# Substitutions in a minibinder against ferrous iron transport protein A

The target is ferrous iron transport protein A from Chloroflexota.

Target sequence: MPFEEIFPLVQAAAGQEVRLVDINGGRRLTHRLVEMGLTPGVRFRILQNSGGPLLLAISDARIALGRGMADQMNVTVD

Starting binder sequence: SIEELAEKMFDIVVEKGGKEGNIEEVIRKEWRKVREKIPEDDELFAQNIFLNLIAKHLGSKELLDIAQKVFDEVKEEDQ

Structure prediction before any mutation:
């Protein structure tokens, strides 16, 4: 899809539903994110992004995500 | 392990946060101690474990915001 807009998760707005495209971090960071259910292709919704950690809704879980980690994750609007 | 360090930091912050009256400085002091014990590549991982412990056990938006602020400020000190 040549016109898919991909942007850092840290920039996503509350209420947006996004799909994870890729993770730019190293192997350890990627492994941790996958263990949290954040694998490329997963869809989730932003519950909160107001300057602190992001809060995400993934399936039945809510997780906190530090802004540094969110900056290493690229998403597209779903 | 990095998980153990982040968990110990969380326990200390909870224990001291109600008694010392400046939770931000407690978080800052303890985070600096953790940083000294882990590689730079593991810092975001440790931070995220700590943030999720706050979210899971305390549910405090204020404390999450304070922790993120401290992590950002300490990182800026490297520059």
């Amino acid at each position: 899809m040549p016109f898919e807009e991909i942007f850092p998760l840290v920039q996503a707005a509350a209420g947006q539903e996004v799909r994870l495209v890729d993770i730019n971090g190293g192997r350890r960071l990627t492994h941790r994110l996958v263990e949290m259910g954040l694998t490329p292709g997963v869809r989730f919704r932003i519950l909160q992004n107001s300057g602190g950690p992001l809060l995400l809704a993934i399936s039945d879980a809510r997780i906190a995500l530090g802004r540094g980690m969110a900056d290493q994750m690229n998403v597209t609007v779903d | 392990s990095i998980e153990e360090l982040a968990e110990k930091m969380f326990d200390i912050v909870v224990e001291k946060g109600g008694k010392e009256g400046n939770i931000e400085e407690v978080i800052r002091k303890e985070w600096r101690k953790v940083r000294e014990k882990i590689p730079e590549d593991d810092e975001l991982f440790a931070q995220n474990i700590f943030l999720n412990l706050i979210a899971k056990h305390l549910g405090s938006k204020e404390l999450l915001d304070i922790a993120q602020k401290v992590f950002d400020e300490v990182k800026e000190e490297d520059q």

All structures and effects on binding are computed rather than measured, each outcome being a judgement of a predicted interface.

## Round 1: N to Y at position 52

With N to Y at position 52, in helix 3, the binder is predicted to underperform the starting design, which remains the incumbent. Binder N52 rests against target A64 and hydrogen bonds to its backbone, whereas the tyrosine variant cannot be placed reliably. A short amide suits the exposed backbone of a strand, and the ring is probably too large to take its place.

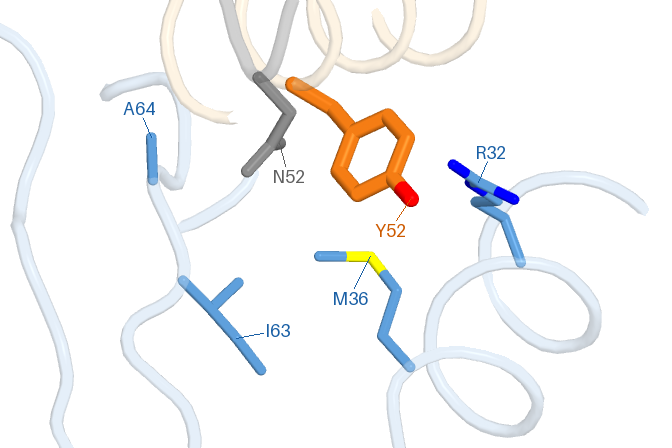
N to Y at position 52, with the old side chain in gray, the new one in orange and target R32, M36, I63 and A64 in blue. Only one of the repeated predictions is pictured each time, with dashes for its possible hydrogen bonds; the text goes by what most predictions agree on, which may be fewer bonds.

## Round 2: N to H at position 52

Compared with the incumbent, N to H at position 52 is predicted to reduce affinity, and asparagine stays. No dependable binding mode emerges. Histidine can form hydrogen bonds, but its ring may be unable to meet the backbone of target A64 at the distance and angle that the amide does.

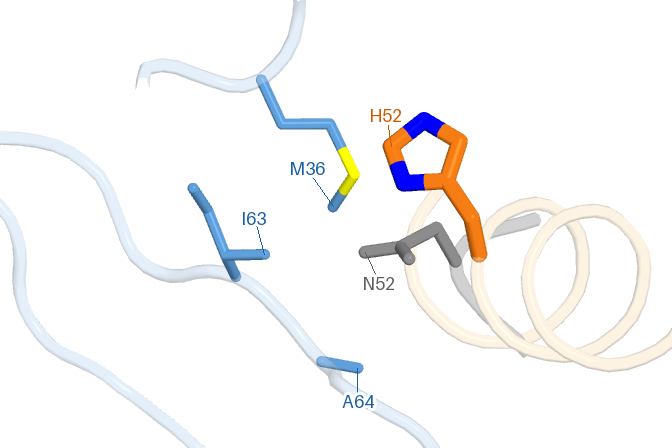
N to H at position 52, with target M36, I63 and A64.

## Round 3: Q to D at position 68

With Q to D at position 68, in helix 4, modelled affinity falls, and the substitution is dropped. Binder Q68 lies against target G52, P53 and R67 and hydrogen bonds to the R67 backbone. The variant's placement is uncertain. Although an acid might seem a good partner for arginine, the shorter aspartate probably cannot preserve that backbone bond.

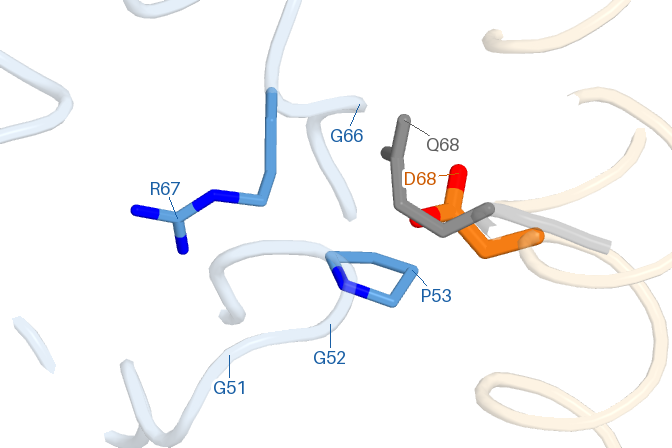
Q to D at position 68, with target G51, G52, P53, G66 and R67.

## Round 4: L to Q at position 51

The binder carrying L to Q at position 51, in helix 3, is predicted to perform like the incumbent, which is retained. Leucine packs against target P53, while glutamine only grazes P53, A64, L65 and G66.

Elsewhere, binder F45 gains contact with target R28 and L29, and binder Q68 loses target G52. Binder N48 exchanges its contact with target L65 and its bond to the G66 backbone for a hydrogen bond to R32. These gains and losses may roughly cancel.

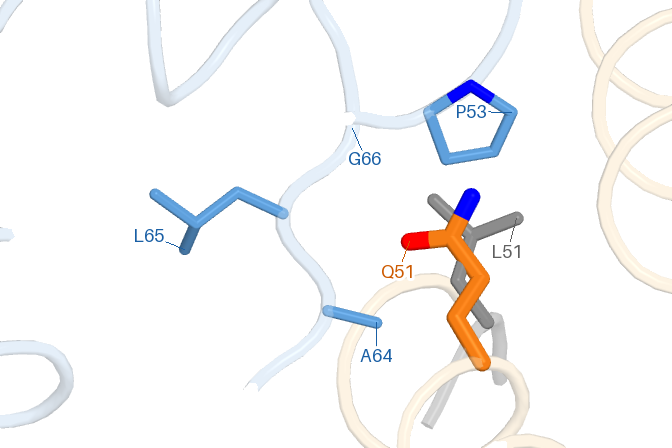
L to Q at position 51, with target P53, A64, L65 and G66.

## Round 5: D to S at position 65

Relative to the incumbent, D to S at position 65, in helix 4, is predicted to weaken binding and is not kept. Binder D65 only brushes target G52 and P53, yet the serine variant has no trustworthy docked arrangement. Such marginal contacts do not explain the loss.

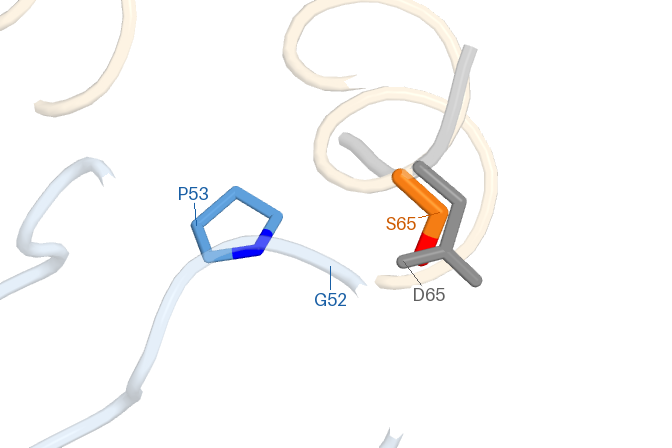
D to S at position 65, with target G52 and P53.

## Round 6: F to Q at position 45

With F to Q at position 45, in helix 3, computed affinity falls, so the incumbent stands. Binder F45 lies against R32 on a target helix, and with glutamine the complex becomes uncertain. An aromatic ring offers arginine a broad packing surface, which a flexible amide probably cannot replace.

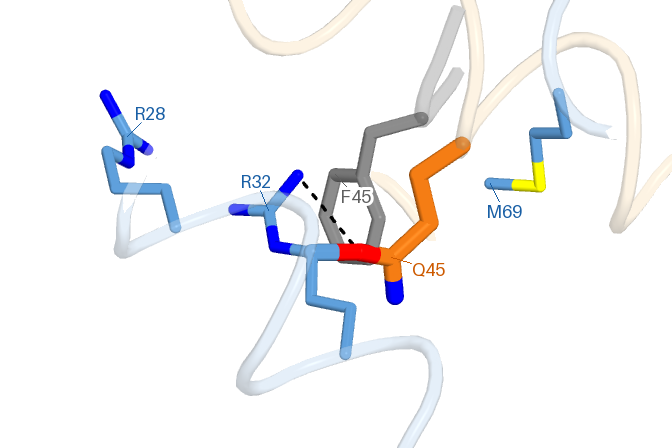
F to Q at position 45, with target R28, R32 and M69.

## Round 7: L to K at position 64

The binder with L to K at position 64, in helix 4, is expected to underperform the incumbent and is set aside. Binder L64 makes nonpolar contact with P53 in a target loop, whereas the lysine variant lacks a reliable placement. Burying a charge beside the proline ring is likely to be costly.

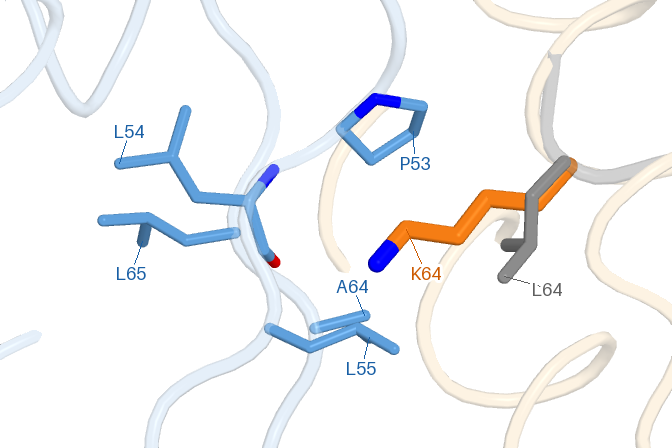
L to K at position 64, superimposed on the earlier design's pose, with target P53, L54, L55, A64 and L65.

## Round 8: L to Y at position 44

Compared with the incumbent, L to Y at position 44, in helix 3, is predicted to enhance affinity. Leucine rests on target G68, and tyrosine keeps that contact while extending to M69. Glycine leaves an open patch on this target helix, which a flat ring plausibly covers more fully. The Y44 variant becomes the incumbent.

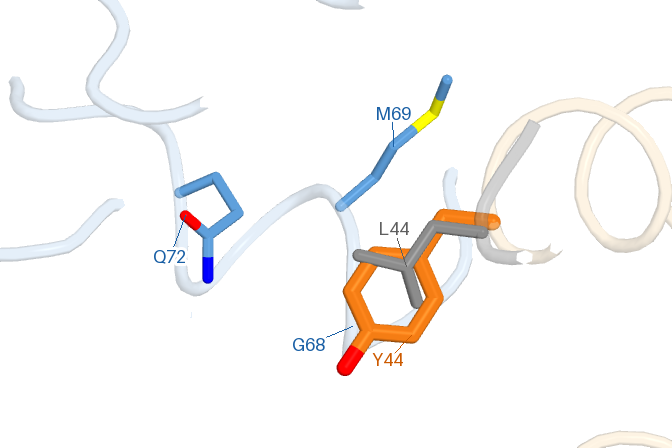
L to Y at position 44, with target G68, M69 and Q72.

## Round 9: Q to I at position 68

With Q to I at position 68, predicted affinity falls sharply, and glutamine is retained. Its contacts with target G52, P53 and R67 give way to a poorly defined complex. The isoleucine side chain cannot hydrogen bond to the R67 backbone, and its branched shape may also fit badly against the loop.

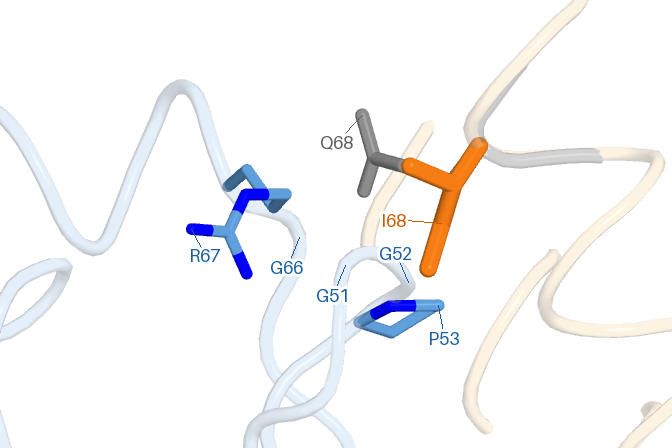
Q to I at position 68, superimposed on the earlier design's pose, with target G51, G52, P53, G66 and R67.

## Round 10: D to G at position 65

The binder bearing D to G at position 65 is predicted to fare worse than the incumbent and is discarded. As with serine, no convincing complex results, and aspartate's faint contact with target G52 and P53 does not say why. Both substitutions remove a negative charge, which may matter, and glycine could also loosen helix 4.

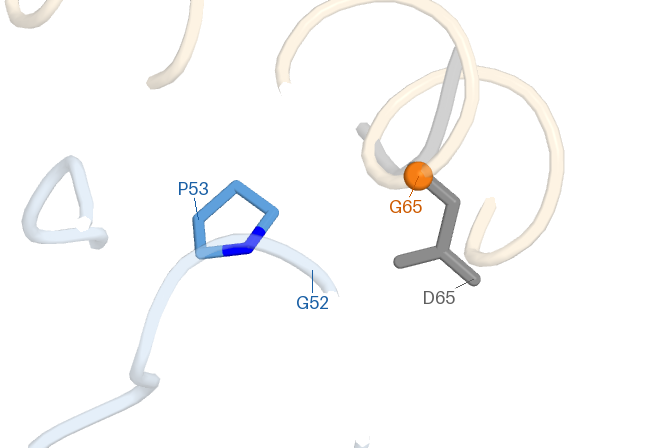
D to G at position 65, with target G52 and P53.

## Round 11: K to H at position 61

Against the incumbent, K to H at position 61, in helix 4, is predicted to reduce affinity, so lysine stays. Binder K61 lies against target Q48. Histidine keeps this contact, adds a hydrogen bond to Q48 and reaches target L55. The contacts therefore leave the decline unexplained, and show that added interactions need not improve a design.

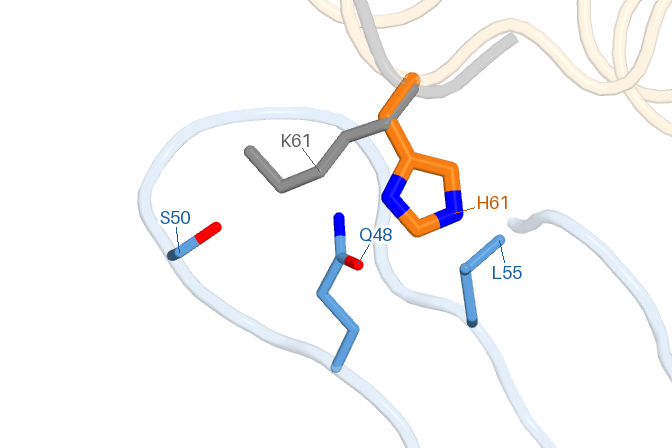
K to H at position 61, with target Q48, S50 and L55.

## Round 12: I to P at position 2

With I to P at position 2, modelled affinity stays about where it was, and the incumbent is unchanged. Both residues make only glancing contact with target R32. Proline often disrupts helices, but it is probably tolerated here because it sits at the very start of helix 1, on the edge of the interface.

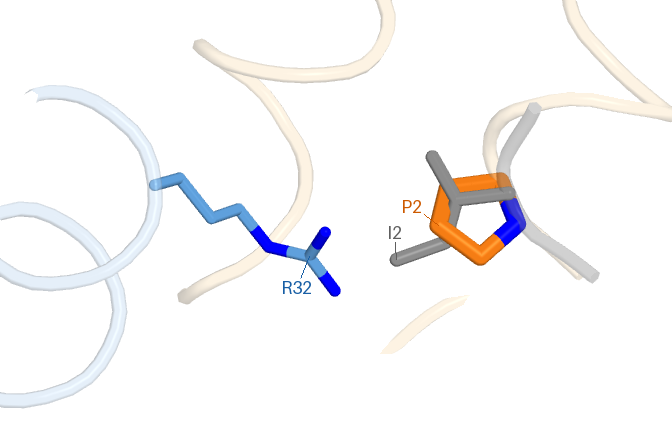
I to P at position 2, with target R32.

## Round 13: N to I at position 52

The binder with N to I at position 52 is predicted to underperform the incumbent by a wide margin and is not kept. Its position on the target is unresolved. Isoleucine is close to asparagine in size, but its side chain cannot bond to the backbone of target A64. Together with tyrosine and histidine, it suggests that this site needs both compactness and a well-placed polar group.

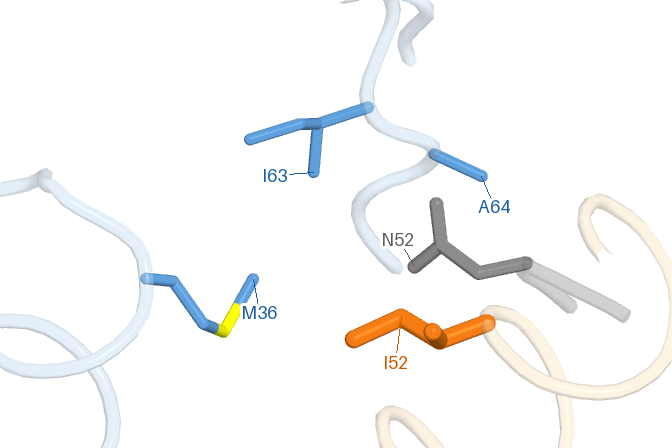
N to I at position 52, with target M36, I63 and A64.

## Round 14: L to F at position 51

Compared with the incumbent, L to F at position 51 is predicted to strengthen binding. Phenylalanine preserves leucine's contact with target P53 and also lies against G66. Proline and glycine both offer surfaces that suit an aromatic face, so a position that tolerates glutamine apparently still benefits from fuller coverage. F51 joins Y44 in the new incumbent.

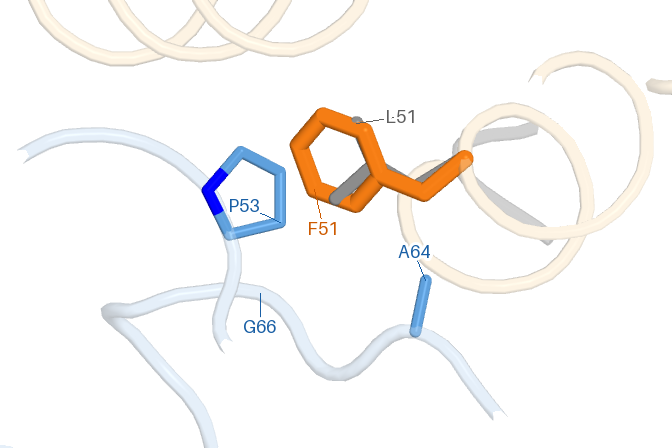
L to F at position 51, with target P53, A64 and G66.

## Round 15: Q to D at position 68

With Q to D at position 68, now in a binder carrying Y44 and F51, expected affinity falls steeply, and the incumbent stands. Glutamine still engages target G52, P53 and the R67 backbone, while aspartate again yields no reliable complex. The added aromatic rings do not appear to compensate for losing this amide.

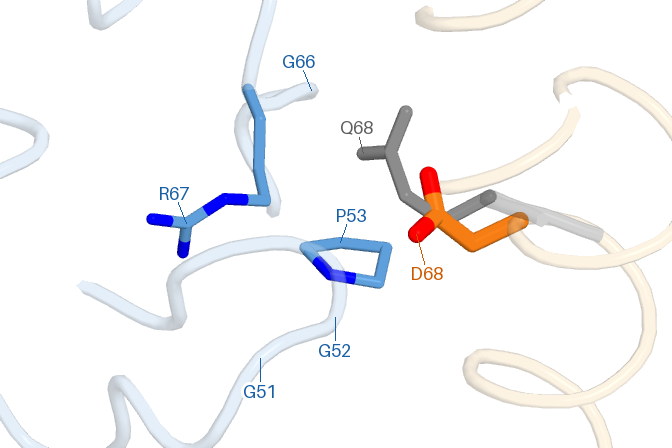
Q to D at position 68, with target G51, G52, P53, G66 and R67.

## Round 16: A to L at position 55

The binder carrying A to L at position 55, in helix 3, is predicted to outperform the incumbent. Alanine makes no consistent contact, whereas leucine settles against target L55, R62, I63 and A64. The longer nonpolar side chain probably fills a gap between the binder helix and these largely hydrophobic strand residues. This variant becomes the incumbent, retaining Y44 and F51.

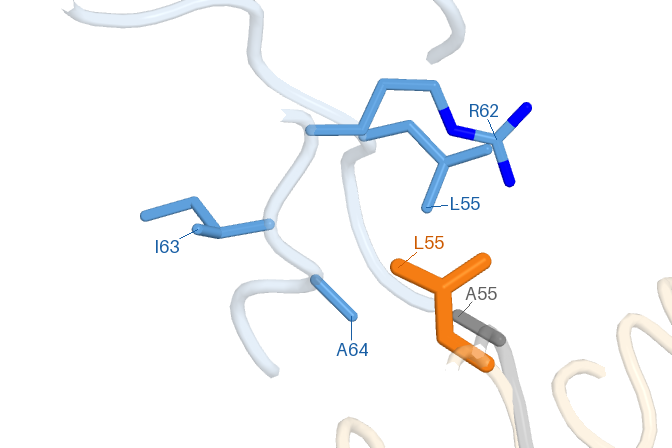
A to L at binder position 55, with target L55, R62, I63 and A64.

## Round 17: Y to D at position 44

Relative to the incumbent, Y to D at position 44 is predicted to lower affinity, and tyrosine is kept. In this design binder Y44 rests on target G68, while aspartate merely skims G68, M69 and Q72. A short, charged side chain probably covers this patch poorly.

Binder D42 also loses its packing against target R28 and its salt bridge to R32, although binder F45 gains contact with target R28 and L29.

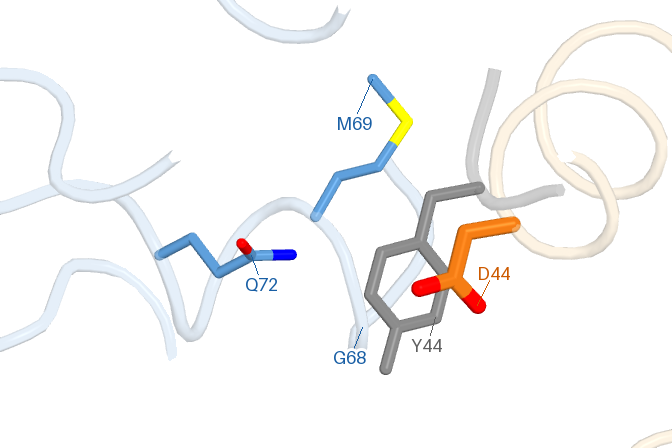
Y to D at position 44, with target G68, M69 and Q72.

## Round 18: L to I at position 64

With L to I at position 64, computed affinity falls, and leucine remains. Both isomers contact target P53, but the surroundings shift. Binder Q68 loses target G52, and binder D42 loses its packing against target R28 and its salt bridge to R32. Meanwhile binder F45 gains target R28 and L29, and binder K61 gains target L55. Branching nearer the backbone may nudge the binder into a less favorable fit.

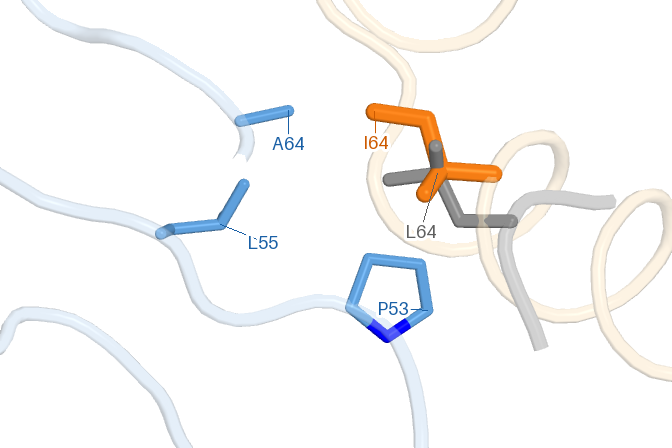
L to I at position 64, with target P53, L55 and A64.

## Round 19: L to V at position 55

The binder with L to V at position 55 is predicted to fall far short of the incumbent and is rejected. Leucine sits against target L55, R62, I63 and A64, whereas valine scarcely reaches L55 and A64. Like alanine, valine seems too short to span the gap, and it is also less well suited to a helix.

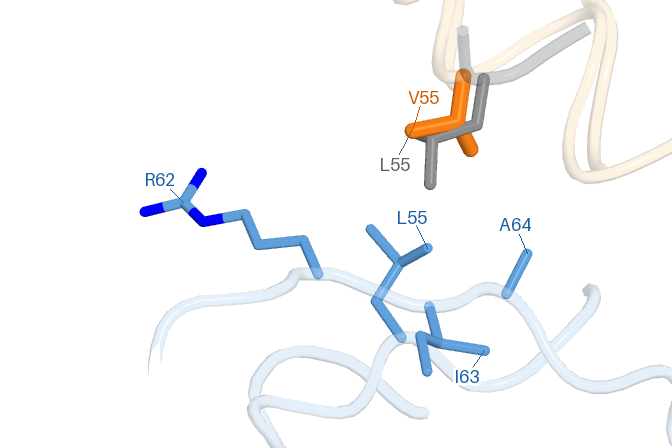
L to V at binder position 55, with target L55, R62, I63 and A64.

## The design with Y44, F51 and L55

The best design overall is the incumbent from round 16, combining L to Y at position 44, L to F at position 51 and A to L at position 55. It is predicted to bind far better than the starting design, and its interface is modelled with confidence.

Final sequence: SIEELAEKMFDIVVEKGGKEGNIEEVIRKEWRKVREKIPEDDEYFAQNIFFNLILKHLGSKELLDIAQKVFDEVKEEDQ

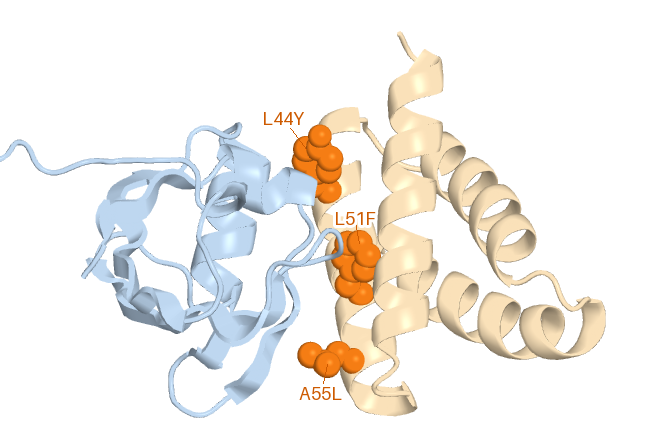
The whole final complex, with the target in pale blue, the binder in pale orange and the side chains that differ from the start as orange spheres.

## What the target wants from a binder

The predictions favor an interface carried by binder helices 3 and 4, with amides that meet the target backbone. Binder N52 bonds to target A64 and binder Q68 to target R67, and every replacement tried at either position lowers predicted affinity. Binder N48 bonds to the backbone of target A64 and G66, although its contribution is untested.

Around these bonds, the predictions favor broad or long packing side chains: tyrosine at 44 over target G68, phenylalanine at 45 against target R32 and M69, and phenylalanine at 51 across target P53 and G66. Leucine is preferred at 55, where it reaches the target strands, and at 64, beside target P53.

At the rim, lysine is favored over histidine at 61, near target Q48 and S50, and aspartate over serine or glycine at 65, for reasons the contacts leave open. Binder E3 forms a modelled salt bridge with target R32, and binder D42 with target R28 and R32, but neither is tested by substitution.

The predictions argue against replacing the amides at 52 and 68, putting aspartate at 44, glutamine at 45 or lysine at 64, and assuming that similar hydrophobic residues are interchangeable. Isoleucine at 64 and especially valine at 55 both reduce predicted affinity relative to leucine.